# Editing a nanobody against a Prevotellaceae HMA domain

The surface that the nanobody covers combines a lysine-rich helix, an adjoining loop and strand, and part of another helix. It belongs to an HMA domain-containing protein from Prevotellaceae, and the sequence used here may be one domain of that protein.

Target sequence: MALAIVSITTFAQKAKSADTLQITTTPQMHCSNCEKKIKGNIRFVKGVKKIDTSISNQTVTIVYEPKKSNYQDFVKAFENIGYSIEKVSNKK

Starting nanobody: QVQLQESGGGLVQTGGSLRLSCKASGRTGNIAAMAWSRQAPGKQREFVASIEVKDGATYYSGSVKGRFTVSRDNAKETVYLQMNDLKPEDSAVYYCAADDSDDDDDDGEFNIYWGRGTQVTVSS

Folding the sequences together gives this model.
Amino acid sequence: MALAIVSITTFAQKAKSADTLQITTTPQMHCSNCEKKIKGNIRFVKGVKKIDTSISNQTVTIVYEPKKSNYQDFVKAFENIGYSIEKVSNKK
Amino acid sequence: QVQLQESGGGLVQTGGSLRLSCKASGRTGNIAAMAWSRQAPGKQREFVASIEVKDGATYYSGSVKGRFTVSRDNAKETVYLQMNDLKPEDSAVYYCAADDSDDDDDDGEFNIYWGRGTQVTVSS
Repeated sequence: MALAIVSITTFAQKAKSADTLQITTTPQMHCSNCEKKIKGNIRFVKGVKKIDTSISNQTVTIVYEPKKSNYQDFVKAFENIGYSIEKVSNKK
Repeated sequence: QVQLQESGGGLVQTGGSLRLSCKASGRTGNIAAMAWSRQAPGKQREFVASIEVKDGATYYSGSVKGRFTVSRDNAKETVYLQMNDLKPEDSAVYYCAADDSDDDDDDGEFNIYWGRGTQVTVSS
């Protein structure tokens, strides 16, 4: 698509620098208020694009720009609102 | 587009107070939330406080809870940060942010606008 080629610049504004982080929290999320607290605070970490929370899976999934923030930024941001985090591992 | 203008920064002694203001202008009708973050030299930008437009809910980082209050003027697109009991660790450039996300898109990405910042310096 010719628009898609020109959209490298448009996608460079949006897609080139996006990465996905999946984590668990301690303490665990128990209700929608926990999810709202996480989304409401973590969305303002620089470069965050999207946040999905799942109580059933006990995971938070964050789409973000790795040029603007890194895992340590998220560690600190979650600590500021009372949560410790760990990355979800698929090794096992 | 949304433009954000911070004001109210300055020099204050430990234990003192300051009130920051942030005015949003431009296409402000879809602002879902406004927030304050801060960045000290050599450190990461960190979340300070936020306020939701629809229900007025507020959120604070643990480092400022009980000392800082975020509020919003109902008639204006202006958010305030009242900072009490200031400490040298609060010294930073304070940035205003606005989440310009539509309220009908549950799969939408955040659209965050940032201001230029205002310096707060707390002397010991």

All structures are computed, and every statement about binding rests on a predicted score for the interface, not on a measurement. Residues are numbered sequentially along each chain, without an antibody numbering scheme. Every edit is in the binder, and each mutant is made from and compared with the incumbent, the best design so far.

At the start, the target's helical F44 touches binder A35, A97, D99 and I112. Its neighbour R43 forms salt bridges with binder E52 and D99, while the binder's CDR3 loop runs along the target strand that carries K49.

## 1. F110→S

The CDR3 edit F110→S is predicted to diminish binding greatly. The original phenylalanine lies against target R43, V48, K49, K50 and I51, and its backbone hydrogen-bonds to that of K49. The mutant cannot be placed reliably on the target, probably because a small polar serine cannot replace the ring's broad nonpolar surface.

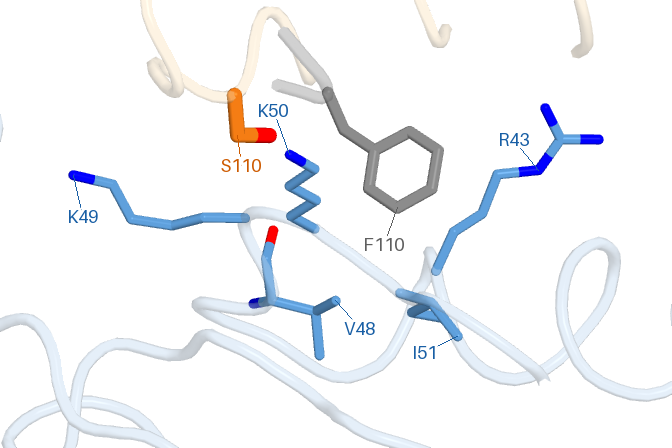
F110→S laid onto the earlier pose beside target R43 and V48 to I51, with the old side chain gray, the new one orange and target residues blue. Only one of the repeated predictions is pictured each time, with dashes for its possible hydrogen bonds; the description keeps to bonds found in a majority of the models.

## 2. A33→Y, E109→D, F110→Y

With A33→Y in CDR1 and E109→D and F110→Y in CDR3, predicted affinity is lower. Where alanine only grazed the target, Y33 rests on G40, R43 and F44. Binder D109 adds a salt bridge to target K49, and Y110 keeps the phenylalanine's contacts while hydrogen-bonding to the backbone of target I51. However, binder E52 loses its salt bridge to R43. That loss may outweigh the gains, though no single edit can be blamed.

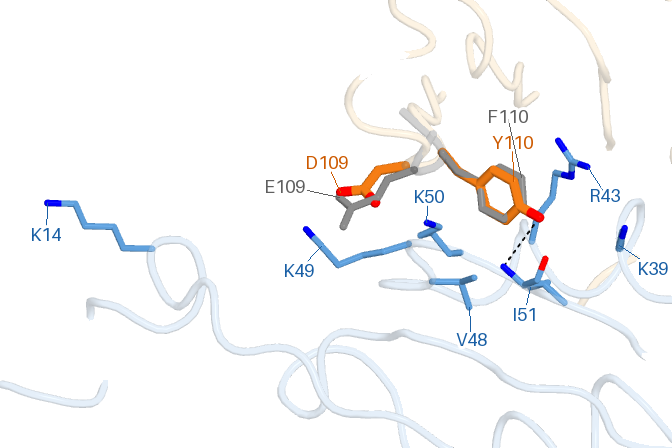
F110→Y and E109→D, with target residues including R43, K49, K50 and I51.

## 3. A33→R, S50→E, F110→Y

Combining A33→R, the CDR2 edit S50→E and F110→Y scores far below the incumbent, and no dependable pose emerges. Binder A33 and S50 both lie at the edge of target F44. Long charged replacements may crowd that ring, and R33 could also repel target R43, but these effects cannot be separated from that of Y110.

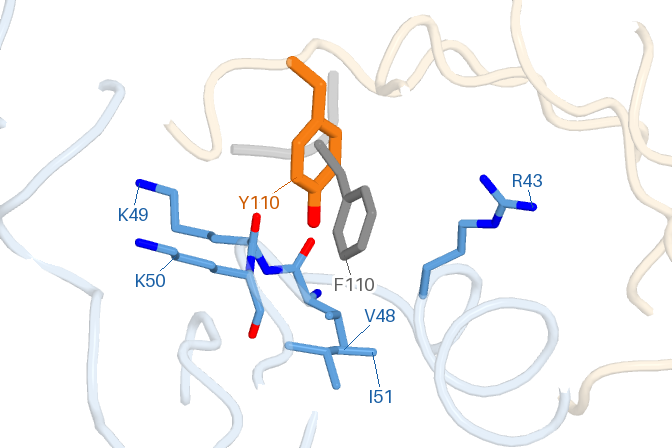
F110→Y laid onto the earlier pose, near target R43 and V48 to I51.

## 4. E52→P, F110→L, I112→M

Predicted binding is sharply reduced by E52→P in CDR2 together with F110→L and I112→M in CDR3. The model finds no convincing arrangement. Proline cannot keep the salt bridge to target R43, leucine offers the target strand no flat ring, and flexible methionine replaces a branched contact with target F44. Any of these could contribute.

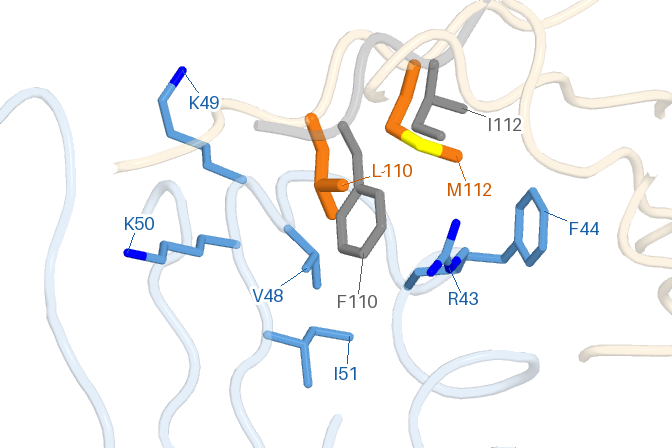
F110→L and I112→M, with target R43, F44 and V48 to I51.

## 5. D106→P

D106→P, in the acidic stretch of CDR3, leaves predicted binding essentially unchanged. Neither aspartate nor proline holds a steady contact with the target. Nearby, binder D107 gains a backbone hydrogen bond to target K50 and binder E109 settles against the same lysine, without evident benefit. The starting design remains the incumbent.

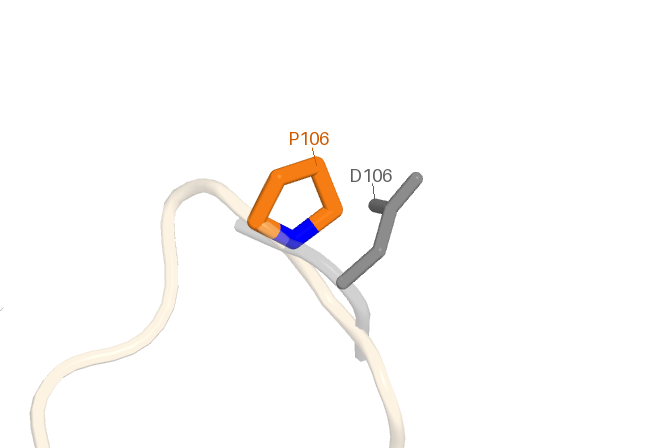
D106→P, with no target residue close enough to be drawn.

## 6. S50→T, G108→S, E109→R

The mutant carrying S50→T, G108→S and E109→R scores about level with the incumbent. T50 hydrogen-bonds to target N41, S108 makes fuller contact with target K50 than glycine did, and framework F47 reaches target I81. R109 gives up the glutamate's contact with target K49, as might be expected between like charges. Gains and losses may cancel, and the edits are not kept.

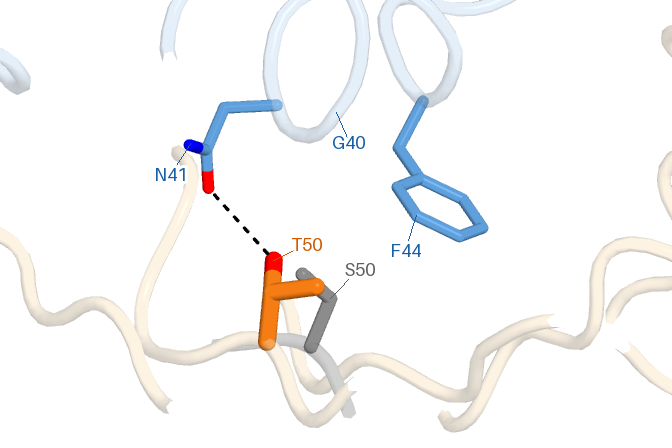
S50→T, with target G40, N41 and F44.

## 7. S50→G, Y59→H, I112→S

Together, S50→G and Y59→H in CDR2 and I112→S in CDR3 are expected to hurt binding. The mutant's position on the target is uncertain. In the incumbent, Y59 lies on target K37 and N41, I112 lies on F44, and S50 brushes G40 and F44. All three replacements are smaller, which plausibly leaves the helix less well covered.

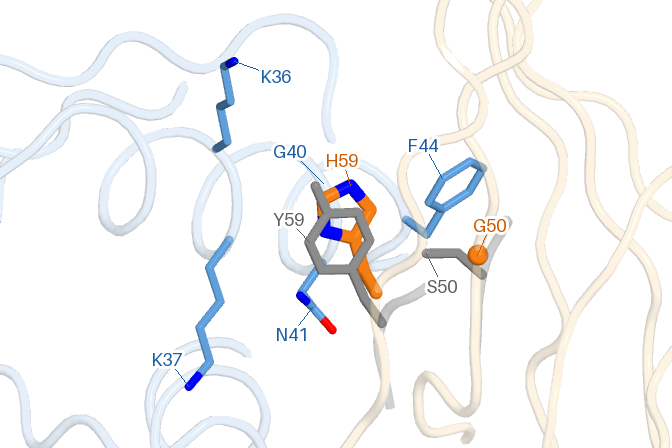
Y59→H and S50→G, with target K36, K37, G40, N41 and F44.

## 8. K54→S

Predicted affinity is about the same after K54→S. This CDR2 position makes no lasting contact with the target as either residue. Removing a positive charge might seem useful against a basic surface, but this one is apparently too peripheral to matter.

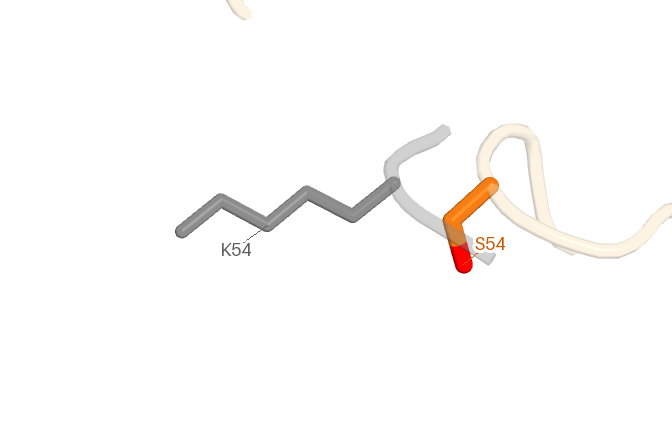
K54→S, with no target residue near enough to appear.

## 9. I112→G

I112→G alone puts the mutant far below the incumbent in predicted binding. Isoleucine supplies a nonpolar contact with target F44, and with glycine there the complex has no reliable pose. The likely cost is an uncovered part of the ring, perhaps compounded by a looser CDR3 backbone.

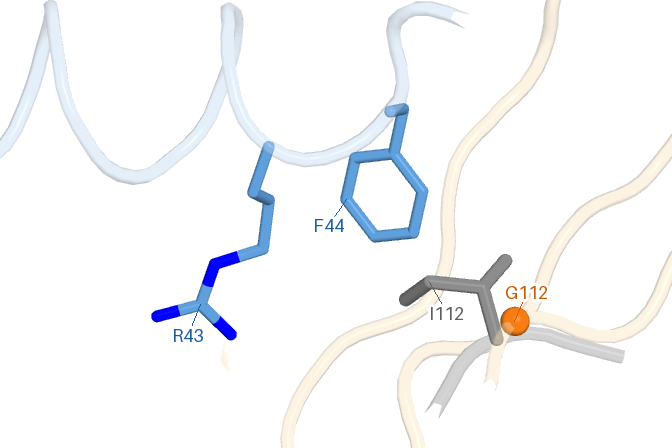
I112→G, with target R43 and F44.

## 10. D99→L, E109→Y, I112→V

The CDR3 edits D99→L, E109→Y and I112→V are together predicted to boost binding, and this mutant becomes the incumbent. L99 gives up the salt bridge to target R43 but still lies against R43 and F44, now with a nonpolar side chain. Y109 extends beyond target K49 to K50 and V63, and V112 keeps the F44 contact.

Elsewhere, binder S50 hydrogen-bonds to the backbone of target G40 and binder N111 to target K49. Binder Y59 shifts from N41 to G40, and binder S61 leaves N80. Better nonpolar packing is a reasonable explanation, although this mutant cannot apportion the credit.

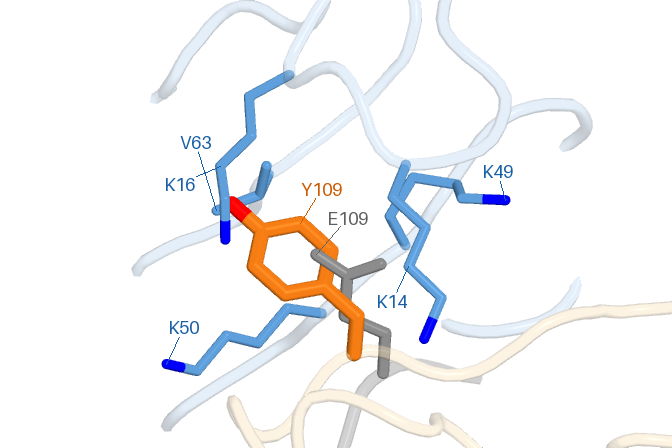
E109→Y, with target residues including K49, K50 and V63.

## 11. A57→T, D106→P, N111→D

Adding A57→T in CDR2 and D106→P and N111→D in CDR3 leaves predicted binding much as it was. Positions 57 and 106 have no stable target contact before or after. D111 turns the hydrogen bond with target K49 into a salt bridge, which may add little because water competes for exposed charges. None of the three is carried forward.

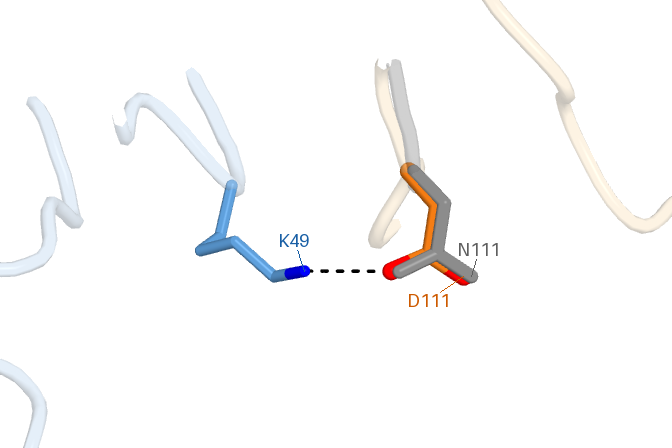
N111→D, with target K49.

## 12. S50→G, Y59→F, F110→V

Predicted affinity is much lower with S50→G, Y59→F and F110→V, and the model cannot settle on a pose. Glycine removes the hydroxyl available to the backbone of target G40. Phenylalanine keeps a ring for target K36, K37 and G40 but lacks tyrosine's hydroxyl. Valine is probably too short to span target R43 and the strand, which fits the result for F110→S, though here the edit is not isolated.

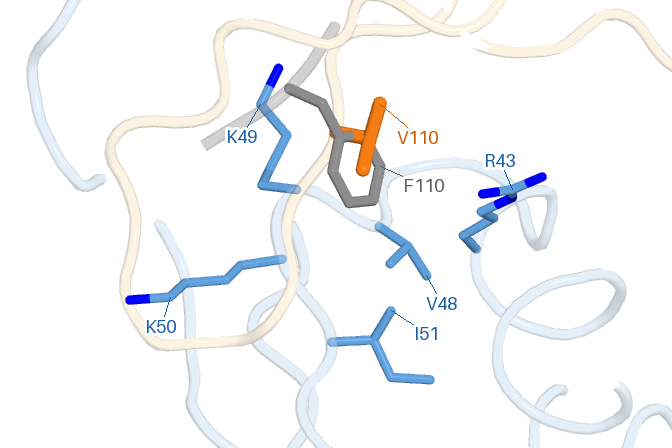
F110→V laid onto the earlier pose, near target R43 and V48 to I51.

## 13. L99→A, D103→P, D105→M

The CDR3 combination L99→A, D103→P and D105→M scores below the incumbent. A99 still touches target R43 and F44, while positions 103 and 105 stay free of steady contacts. Binder Y59 leaves target G40, and two framework hydrogen bonds disappear: binder Q44 to target D73, and binder G62 to target N80. Alanine may fill its space too poorly to seat the binder, but the loop edits could also be responsible.

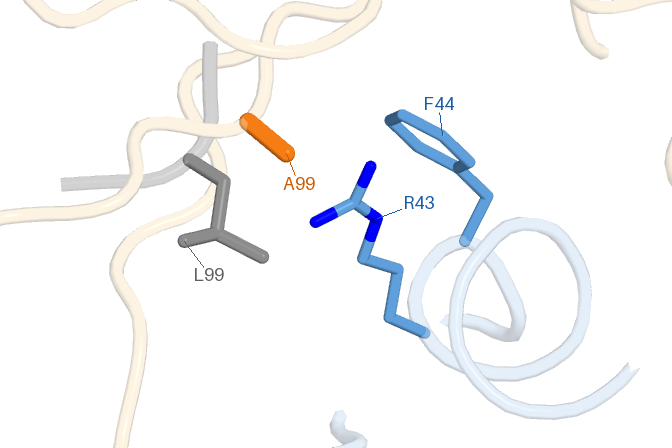
L99→A, with target R43 and F44.

## 14. D100→L, S101→P, D105→M

Predicted binding is improved by D100→L, S101→P and D105→M, which all pass into the new incumbent. None of these CDR3 positions touches the target steadily, before or after, so the contacts do not explain the gain. Removing two aspartates might ease repulsion within the acidic loop, and proline might restrict its motion.

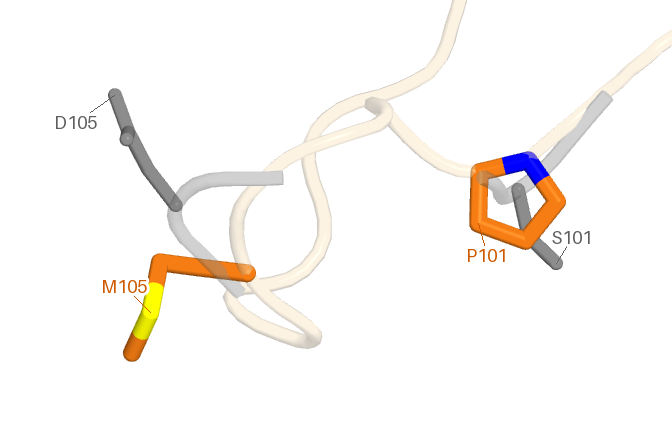
D105→M and S101→P, with the old binder laid onto the new pose and no target residue close enough to be drawn.

## 15. A33→V, Y59→N, F110→S

A33→V, Y59→N and F110→S are jointly expected to hurt binding severely. No trustworthy pose results. Valine adds bulk near target R43 and F44, asparagine removes the ring lying along target K36, K37 and G40, and serine removes the ring beside the target strand. F110→S was very costly alone in the starting design and may suffice to explain this outcome.

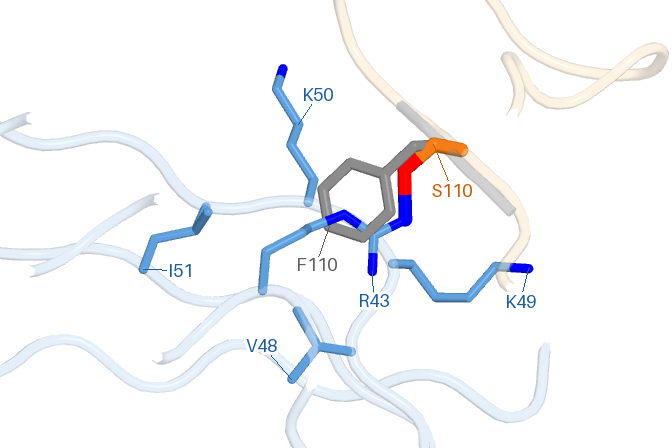
F110→S, with target R43 and V48 to I51.

## 16. L99→D, Y109→E, V112→I

Restoring three starting residues through L99→D, Y109→E and V112→I gives a far lower predicted affinity. D99 regains its salt bridge to target R43 but does not pack on R43 and F44 as leucine does. E109 touches target K50 but not K49, while I112 still meets F44. Binder F110 also loses packing on V48 and K49, and binder Y59 on K36. The recovered charge pair apparently cannot make up for this looser fit.

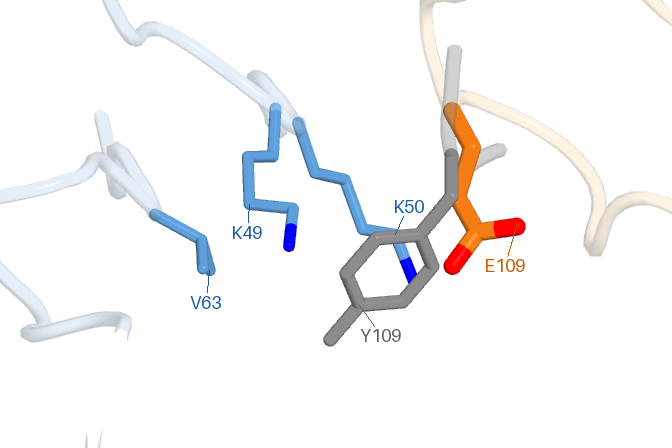
Y109→E, with target K49, K50 and V63.

## 17. L99→D

On its own, L99→D is predicted to diminish binding by a large margin. Aspartate touches target R43 and F44, as leucine does, and adds the salt bridge to R43. Binder A33 gains contact with F44 and Y59 with N41, but binder F47 leaves F44, Y59 leaves K36, and N111 loses its hydrogen bond to K49.

This single edit shows that leucine matters in the present background. A carboxylate pressed against an aromatic ring must shed water, and the salt bridge probably does not repay that cost.

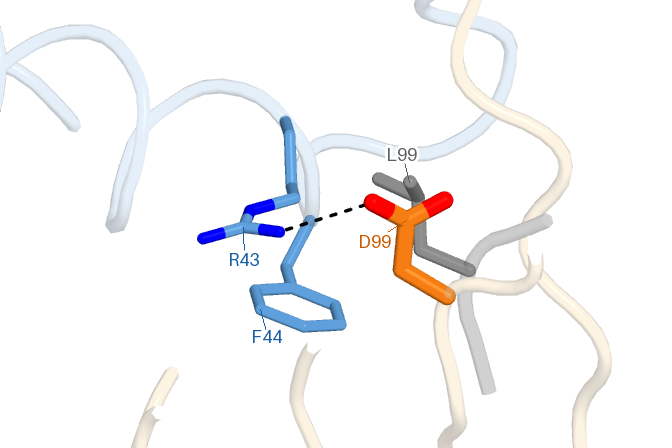
L99→D, with target R43 and F44.

## 18. D106→P

Applied to the current incumbent, D106→P scores above it and is kept. The aspartate had no steady partner, whereas proline rests on F11, in a helix near the target's N terminus. Binder D102 and D104 form salt bridges with target K14, and binder M105 lies against the same lysine.

This edit brought no gain in mutants 5 and 11, both of which lacked L100, P101 and M105. Proline may therefore help only when the rest of the loop can adopt a shape that reaches this helix.

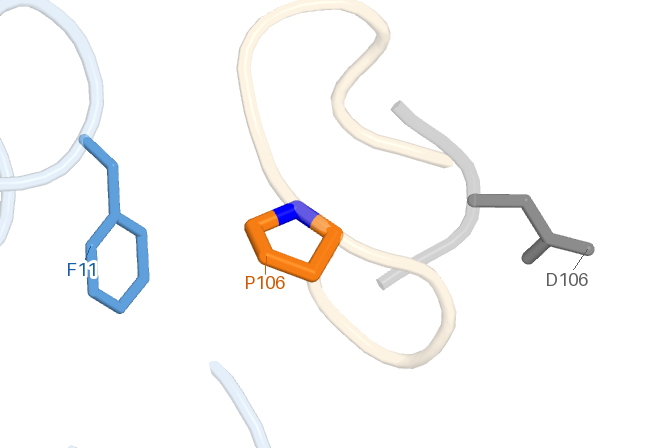
D106→P beside target F11, with the old binder laid onto the new pose.

## The resulting design

Mutant 18 is the best design overall, with a confidently modelled interface and a predicted affinity far higher than that of the start. It carries D99→L, D100→L, S101→P, D105→M, D106→P, E109→Y and I112→V, all in CDR3.

Final nanobody: QVQLQESGGGLVQTGGSLRLSCKASGRTGNIAAMAWSRQAPGKQREFVASIEVKDGATYYSGSVKGRFTVSRDNAKETVYLQMNDLKPEDSAVYYCAALLPDDDMPDGYFNVYWGRGTQVTVSS

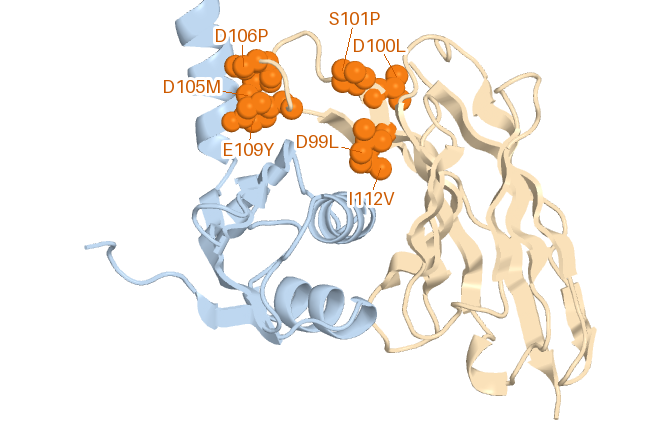
The whole final complex, with the target pale blue, the binder pale orange and side chains that differ from the start as orange spheres.

## What the target asks of a binder

The predictions favor a largely nonpolar enclosure for target F44, formed by binder A35, F47, S50, A97, L99 and V112. Leucine is preferred to aspartate at 99, even at the price of a salt bridge, and 112 is served by a branched side chain such as valine or isoleucine. Against target R43 and the strand around K49, they favor phenylalanine at binder 110; every mutant that replaces it scores lower, although only serine is tested alone.

With less direct support, they favor tyrosines at binder 59 and 109 lying along target lysines, a small hydroxyl-bearing residue at 50, and E52 paired with target R43. In the remodelled CDR3, P106 and M105 meet target F11, while D102 and D104 pair with K14.

The changes to avoid are stripping the side chain from 112, shrinking 110 and placing a charge at 99. Larger residues at 33 appear only in poorer combinations and warrant caution. Although this surface is rich in positive charge, the predictions favor covering its nonpolar parts first, with salt bridges around the edge.